# Fitting a minibinder to an Enterococcus HicB-like antitoxin

An exposed aromatic ring flanked by acidic side chains poses a mixed chemical problem: a binder has to cover a hydrophobic surface while leaving the nearby carboxylates with water or polar partners. The site on this target, a HicB-like antitoxin domain-containing protein from Enterococcus, combined such a helical face with a neighbouring strand that offered hydrogen bonds.

Target sequence: MLLYPAVFTQGECYITVTFPDIPSAITQGETQEEAFEIVQEVLGFALEDYEKHPKASDIVELQKQHPESTIAVIGIDMAVYNRKYHSKKTPLCSKITVKEVPKLL

Starting minibinder, 82 residues: GPFEKLAKVLKELEKNRPLKARFYALVSQQAKEVLEKKEYDEKAHKRMKRLLKRLEEHGKERDRFLIPYAKAILEVFEEMKQ

Predicted complex (target, then binder):
């Protein structure tokens, strides 16, 4: 299991979650509860970019750097994550609505 | 040029603000960083390819609004690579 500190910062419209040790692991939620529900998948997705996983920052030092933010330690088991997201295909009976972006190019 | 195209896609993405999408901030960040540096980023390009595949194969409703934007960003990144 890997453990990384996450920084939860309240903005005007949403809470932003960042991982100082894993810059591409970023997400947001309208509430802190919603942000917690989604952060583990986002962390796992970002960790797929690493052959060797980064060392975790010191939580005490992070709190000093982010006095207005909440610091929480997020854990992930990459074996469990990989089984969930790399052994699955989109179910044939699922209906998915996708909005097209206007052609900008 | 491709940086102007990227800026246009980013503007449309931020205009719609699909905050329910778990990967909205990641998509926005990838485009913004490339635009700020004015330089092709191979890691961002590979990450966006992985993300698009995840979004298409995973099928979660809350993220599906990002698919057109991810495709548009990837088209621009492919153009930059050339």

All structures and outcomes here were computed, and none came from an assay.

In the starting model, binder residues Phe23, Leu26 and Leu51 gathered around target Phe45. From the binder's third helix, Arg47, Arg50 and Arg54 formed salt bridges with an acidic rim made of target Glu41, Glu48 and Asp49, while the loop before the second helix ran along target Thr27 and Gln28. Each variant was built on the running best, initially this design, and compared with it.

## Variant 1: L19G, R47T and R50D

Taken together, L19G, R47T and R50D appeared to strongly disfavor predicted binding. Binder Leu19 had rested on target Tyr14, and both arginines had paired with target Asp49, with Arg50 also reaching Glu48. The variant could not be placed reliably, so its contacts were unknown. An aspartate facing these carboxylates would plausibly be repelled, although the other mutations could also have contributed.

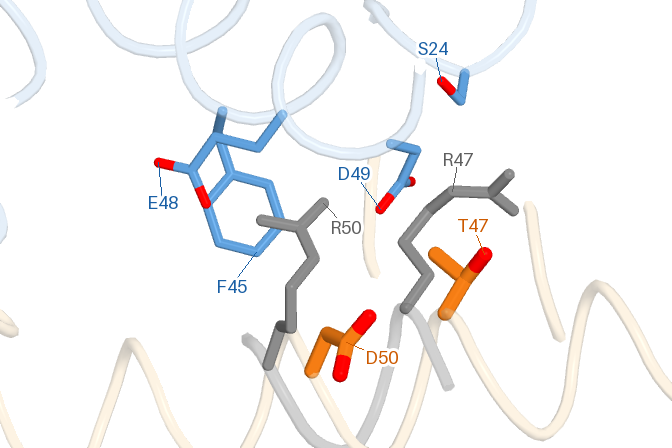
R50D and R47T are shown near target Ser24, Phe45, Glu48 and Asp49, with old side chains gray, new ones orange and target residues blue. Each close-up shows one of several predicted models, with close polar atoms joined by dashes; the text goes by what most predictions agree on, which may be fewer bonds.

## Variant 2: K20G, Y24I and L26F

After K20G, Y24I and L26F, the predicted affinity for the target was lower. Binder Gly20 gained a backbone hydrogen bond to target Gln28, but Ile24 lost the tyrosine's packing against that residue. Phe26 met target Phe45 as leucine had, while binder Ala25 and Arg47 lost their packing against target Thr27 and Ser24, respectively. The larger ring may have disturbed the surrounding fit.

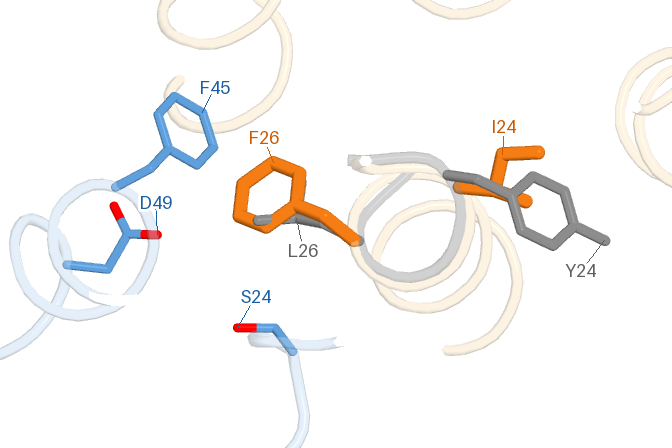
L26F and Y24I are shown with target Ser24, Phe45 and Asp49, with the old binder laid onto the new pose.

## Variant 3: L26Q and H58Y

Once L26Q and H58Y were introduced, the design became a weaker binder in the prediction. Binder position 26 traded hydrophobic contact with target Phe45 for hydrogen bonds to the backbone of target Ser24 and Ile26. Tyr58 lay against target Tyr85, as histidine had. An amide must shed water to form buried hydrogen bonds, so the new bonds may not have repaid the lost packing.

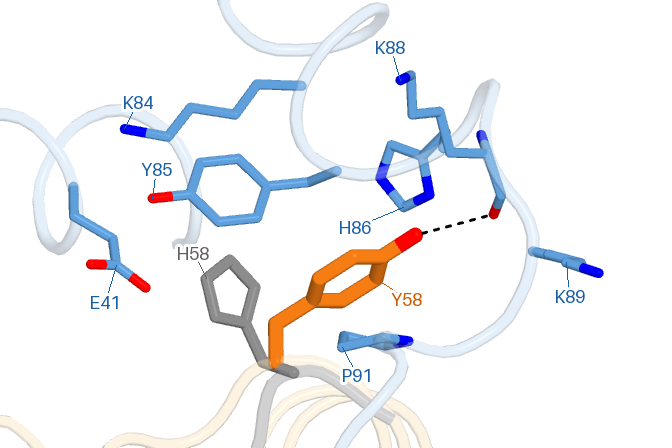
H58Y is shown among target residues including Glu41, Lys84, Tyr85 and His86.

## Variant 4: R50I, R62K and F65S

The modelled interaction of the R50I, R62K and F65S variant lost much of its strength against the running best. No trustworthy complex emerged. Binder Arg62 had paired with target Glu34, and Phe65 had lacked a consistent partner. Lysine preserved the charge at position 62, whereas isoleucine could not reproduce the salt bridges from Arg50 to target Glu48 and Asp49, making R50I a reasonable suspect.

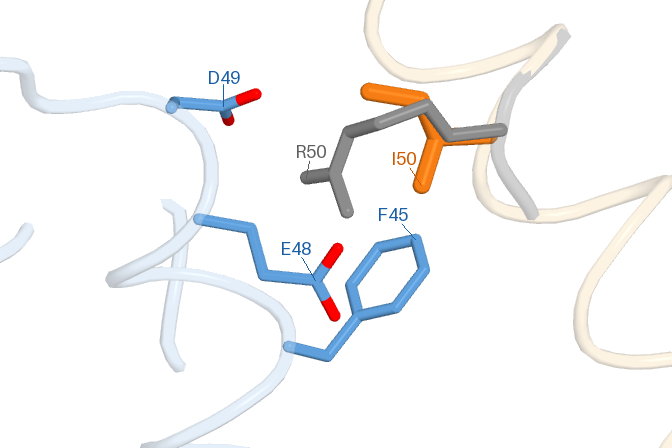
R50I is shown beside target Phe45, Glu48 and Asp49, with the variant laid onto the earlier design's pose.

## Variant 5: R50K and R54L

With R50K and R54L in place, predicted binding fell sharply. Binder Arg50 had hydrogen-bonded to the backbone of target Phe45, and Arg54 had linked target Glu41, Glu48 and Tyr81. The new arrangement remained uncertain. Lysine offers fewer hydrogen-bonding directions than arginine and the leucine side chain offers none, so the pair probably left the acidic rim poorly satisfied.

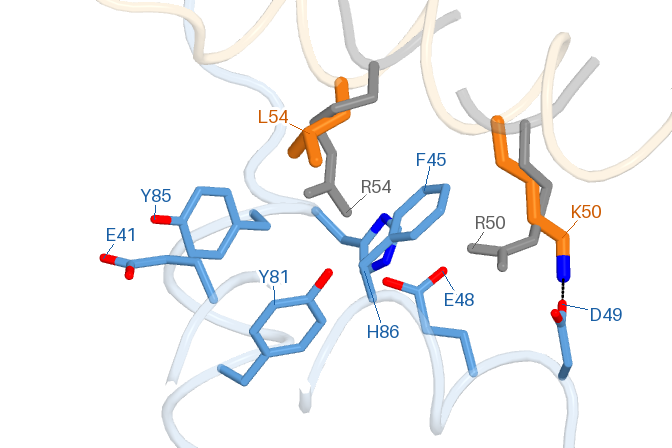
R54L and R50K are shown with target Glu41, Phe45, Glu48, Asp49, Tyr81 and Tyr85.

## Variant 6: A25S, R54K and H58Y

In brief, A25S, R54K and H58Y seemed to hurt predicted binding badly. Binder Ala25 had sat against target Ile26 and Thr27, while Arg54 and His58 had both touched target Tyr85. Serine added polarity at a packing position, and lysine kept the charge of Arg54 without its flat guanidinium group. With no dependable model of the complex, the cause stayed unresolved.

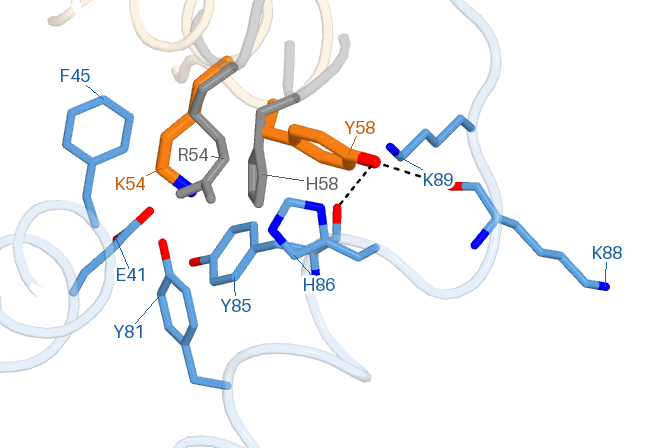
R54K and H58Y are shown near target Glu41, Phe45, Tyr81 and Tyr85.

## Variant 7: R17Q and A25L

Taken as a pair, R17Q and A25L appeared to favor predicted binding. Binder loop position 17 had no lasting target contact before or after. In the second helix, Leu25 kept alanine's contacts with target Ile26 and Thr27 and packed against Gln28 in place of a backbone hydrogen bond. Fuller coverage of the strand was the likelier explanation, though neither mutation was tested alone. Both were carried forward in the new running best.

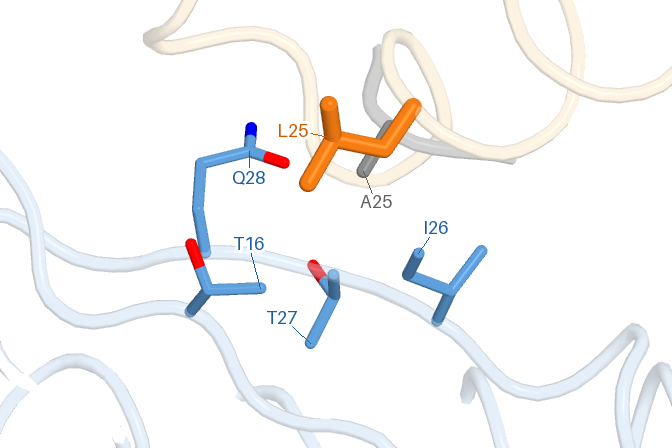
A25L is shown against target Thr16, Ile26, Thr27 and Gln28.

## Variant 8: K20G, R22K and R54H

After K20G, R22K and R54H, the computed affinity was higher. Binder Gly20 gave up a salt bridge to target Glu30. Lys22 retained arginine's contacts, including the salt bridge to target Glu41, and added packing against that glutamate. His54 lost the salt bridges of Arg54 and its bond to target Tyr81, but hydrogen-bonded to Glu41 and fitted against Glu41, Phe45 and Tyr85.

The binder also shifted, bringing its His58 into a hydrogen bond with the backbone of target Tyr85 and its Arg62 into a salt bridge with target Glu30. A compact ring and a more flexible loop may together have allowed this seating. All three mutations were carried forward in the new running best.

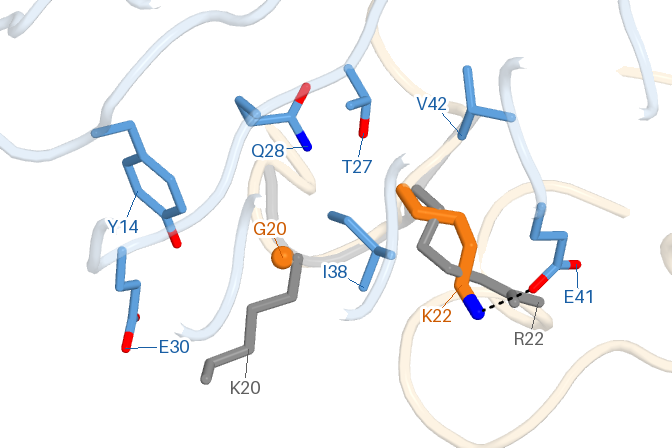
R22K and K20G are shown with target Tyr14, Thr27, Gln28, Glu30, Ile38 and Glu41.

## Variant 9: L26N, H54I and H58L

Once L26N, H54I and H58L were introduced, the design was predicted to bind far more weakly. Its position on the target could not be established. Binder Leu26 had covered target Ser24 and Phe45, and the histidines had hydrogen-bonded to target Glu41 and the Tyr85 backbone. Putting a polar group at the packing site and hydrocarbons at the hydrogen-bonding sites probably mismatched both.

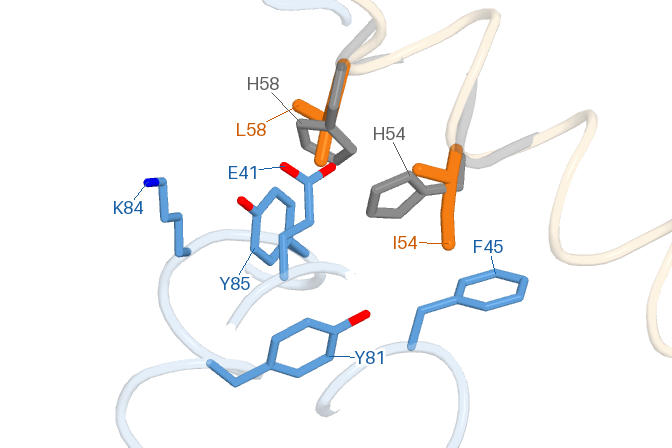
H54I and H58L are shown near target Glu41, Phe45 and Tyr85, with the variant laid onto the earlier design's pose.

## Variant 10: N16E, L19Q and A21P

The modelled interaction of the N16E, L19Q and A21P variant roughly kept the strength of the running best. Binder position 16 stayed without a regular partner. Gln19 still leaned on target Tyr14, but positions 19 and 21 both lost their backbone hydrogen bonds to target Gln28. This suggested some tolerance in that stretch of loop. The mutations were not retained.

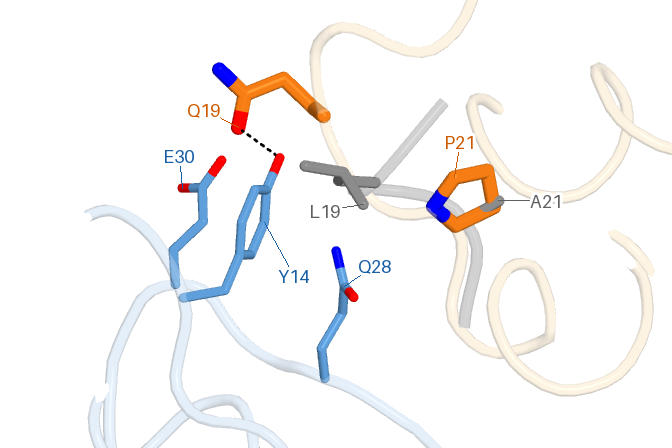
L19Q and A21P are shown beside target Tyr14, Gln28 and Glu30.

## Variant 11: L19Q, L26F and K37A

With L19Q, L26F and K37A in place, expected binding fell. Binder Gln19 kept contact with target Tyr14 but lost the bond to Gln28, and position 37 remained outside the interface. Phe26 touched target Ser24 and Phe45, just as leucine had. However, binder Arg47 exchanged packing against target Ser24 for packing against Asp49, a hint that the ring crowded its surroundings.

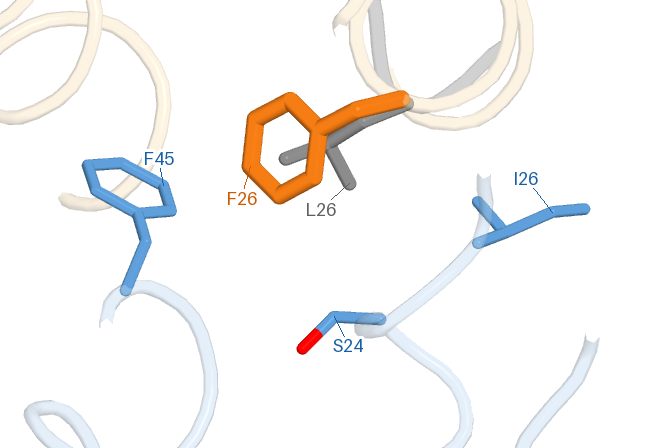
L26F is shown with target Ser24, Ile26 and Phe45.

## Variant 12: A31L, R50K and P68E

In short, A31L, R50K and P68E seemed to hurt computed binding. Binder Lys50 preserved the salt bridges to target Glu48 and Asp49 but lost arginine's hydrogen bond to the Phe45 backbone. Position 31 stayed uninvolved, and Glu68 picked up target Val98 and Val101. The binder moved, and its Arg62 parted from target Glu30. Charge alone may therefore have been insufficient at position 50, although the accompanying mutations could also have caused the movement.

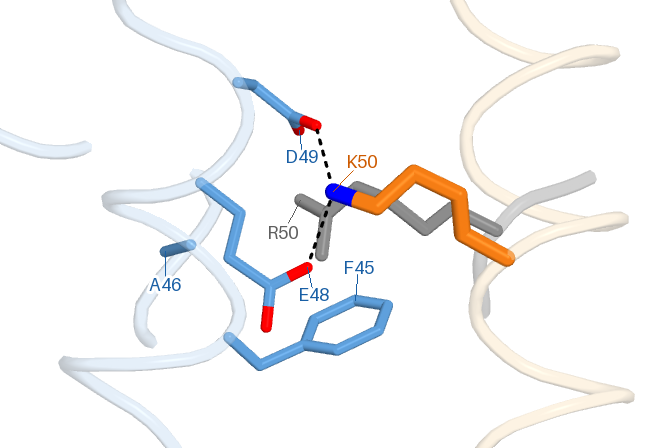
R50K is shown near target Phe45, Ala46, Glu48 and Asp49.

## Variant 13: Q29H and L51E

Taken together, Q29H and L51E appeared to disfavor modelled binding severely. Binder Gln29 had only grazed target Pro23, Ser24 and Ile26, whereas Leu51 had helped cover Phe45. The prediction gave no credible binding geometry. Glutamate at position 51 would replace a hydrophobic contact with negative charge near an already acidic surface, a plausible source of the loss.

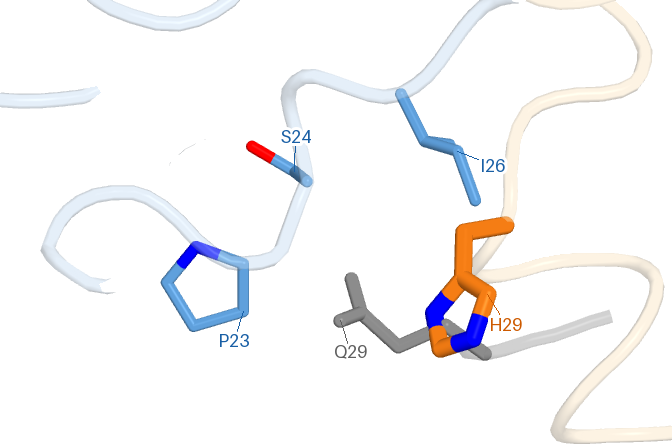
Q29H is shown beside target Pro23, Ser24 and Ile26.

## Variant 14: F23V and R50Y

After F23V and R50Y, the predicted affinity was far lower. Binder Phe23 had spanned target Glu41, Val42 and Phe45, a reach that valine lacks. Tyrosine at position 50 could offer a ring but no positive charge for target Glu48 and Asp49. Either change might have been costly, and the complex was too uncertain to reveal new contacts.

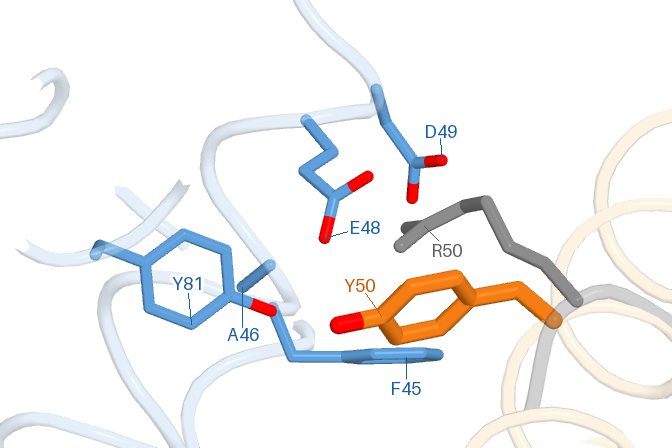
R50Y is shown with target Phe45, Glu48, Asp49 and Tyr81, with the variant laid onto the earlier design's pose.

## Variant 15: A21P and L26F

Once A21P and L26F were introduced, the design was expected to bind more weakly. Binder Pro21 kept the backbone hydrogen bond to target Gln28, and Phe26 kept leucine's partners. Elsewhere, binder Arg47 lost contact with target Ser24, and Arg62 lost its salt bridge to target Glu30. Because A21P had been tolerated in variant 10, suspicion fell mainly on the phenylalanine.

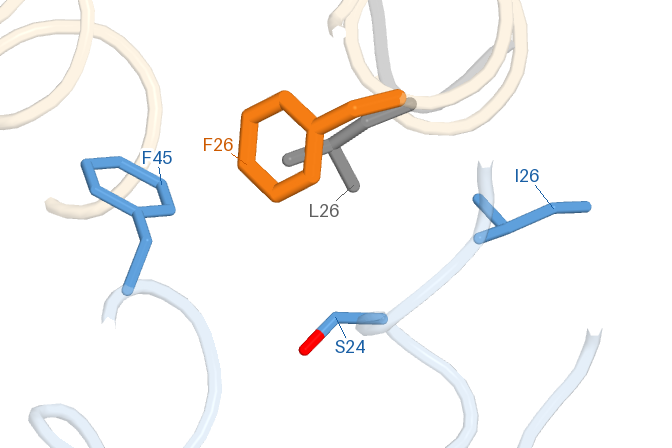
L26F is shown against target Ser24, Ile26 and Phe45.

## Variant 16: L19Q and L26F

The computed interaction of the L19Q and L26F variant lost strength against the running best. Binder Gln19 retained its contacts with target Tyr14 and Gln28, as did Phe26 with Ser24 and Phe45. Yet binder Arg47 again came away from target Ser24. That loss accompanied every variant containing L26F, supporting the inference that a larger side chain could keep its own partners while displacing a neighbour.

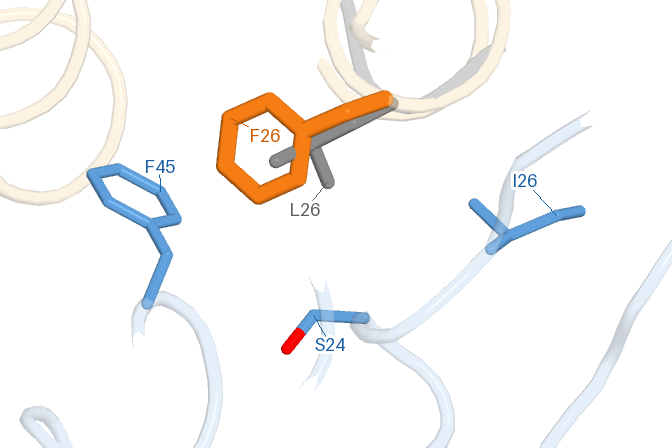
L26F is shown alongside target Ser24, Ile26 and Phe45.

## Variant 17: F23L and Q29F

With F23L and Q29F in place, predicted binding fell steeply. Binder Leu23 only brushed target Glu41 and Val42 and no longer reached Phe45. Binder Lys22 lost its hold on target Glu41, and Leu19 lost its bond to target Gln28. New packing by binder Phe29 on target Ile26, and by Arg47 on Phe45, did not compensate. The ring at position 23 may have anchored the loop, although the added bulk at position 29 could also have unsettled it.

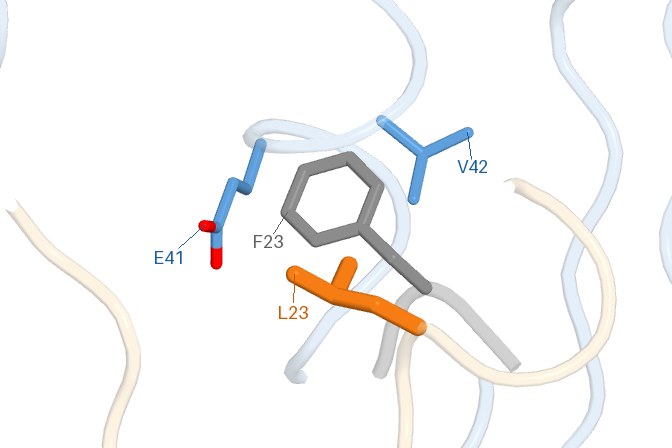
F23L is shown near target Glu41 and Val42, with the old binder laid onto the new pose.

## The final design

Variant 8 was the overall best. It carried R17Q, K20G, R22K, A25L and R54H, had a confidently modelled interface, and was predicted to bind far better than the starting design.

Final sequence: GPFEKLAKVLKELEKNQPLGAKFYLLVSQQAKEVLEKKEYDEKAHKRMKRLLKHLEEHGKERDRFLIPYAKAILEVFEEMKQ

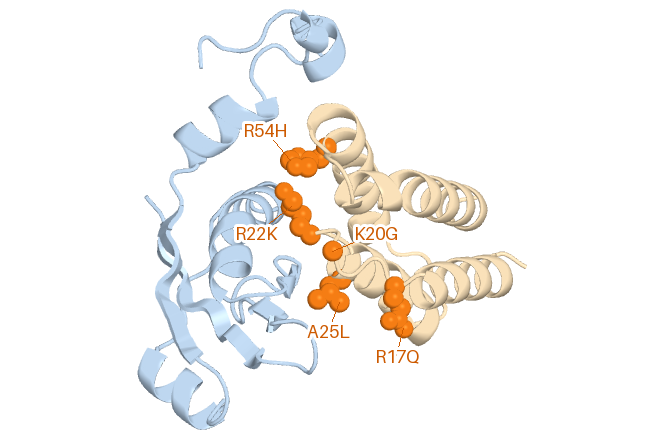
The whole final complex is shown with the target pale blue, the binder pale orange and the side chains that differ from the start as orange spheres.

## What this target wants from a binder

The predictions favored a closely fitted hydrophobic cover for target Phe45, with phenylalanine at binder position 23 and leucines at 26 and 51, extended along the strand by leucine at 25. Around it, they favored positive side chains facing the acids: binder Lys22 at target Glu41, Arg47 at Asp49, Arg62 at Glu30, and Arg50 at Glu48 and Asp49, where arginine also bonded to the target backbone. Histidines at binder positions 54 and 58 combined hydrogen bonding with packing against target Tyr85, and position 54 did not require arginine.

Because mutations always came in groups, these assignments remained inferences. Binder positions 16, 19 and 21 appeared tolerant. The predictions disfavored combinations that replaced Arg50, shrank Phe23, put an aromatic or polar residue at 26, introduced an acid at 50 or 51, or made positions 54 and 58 purely aliphatic.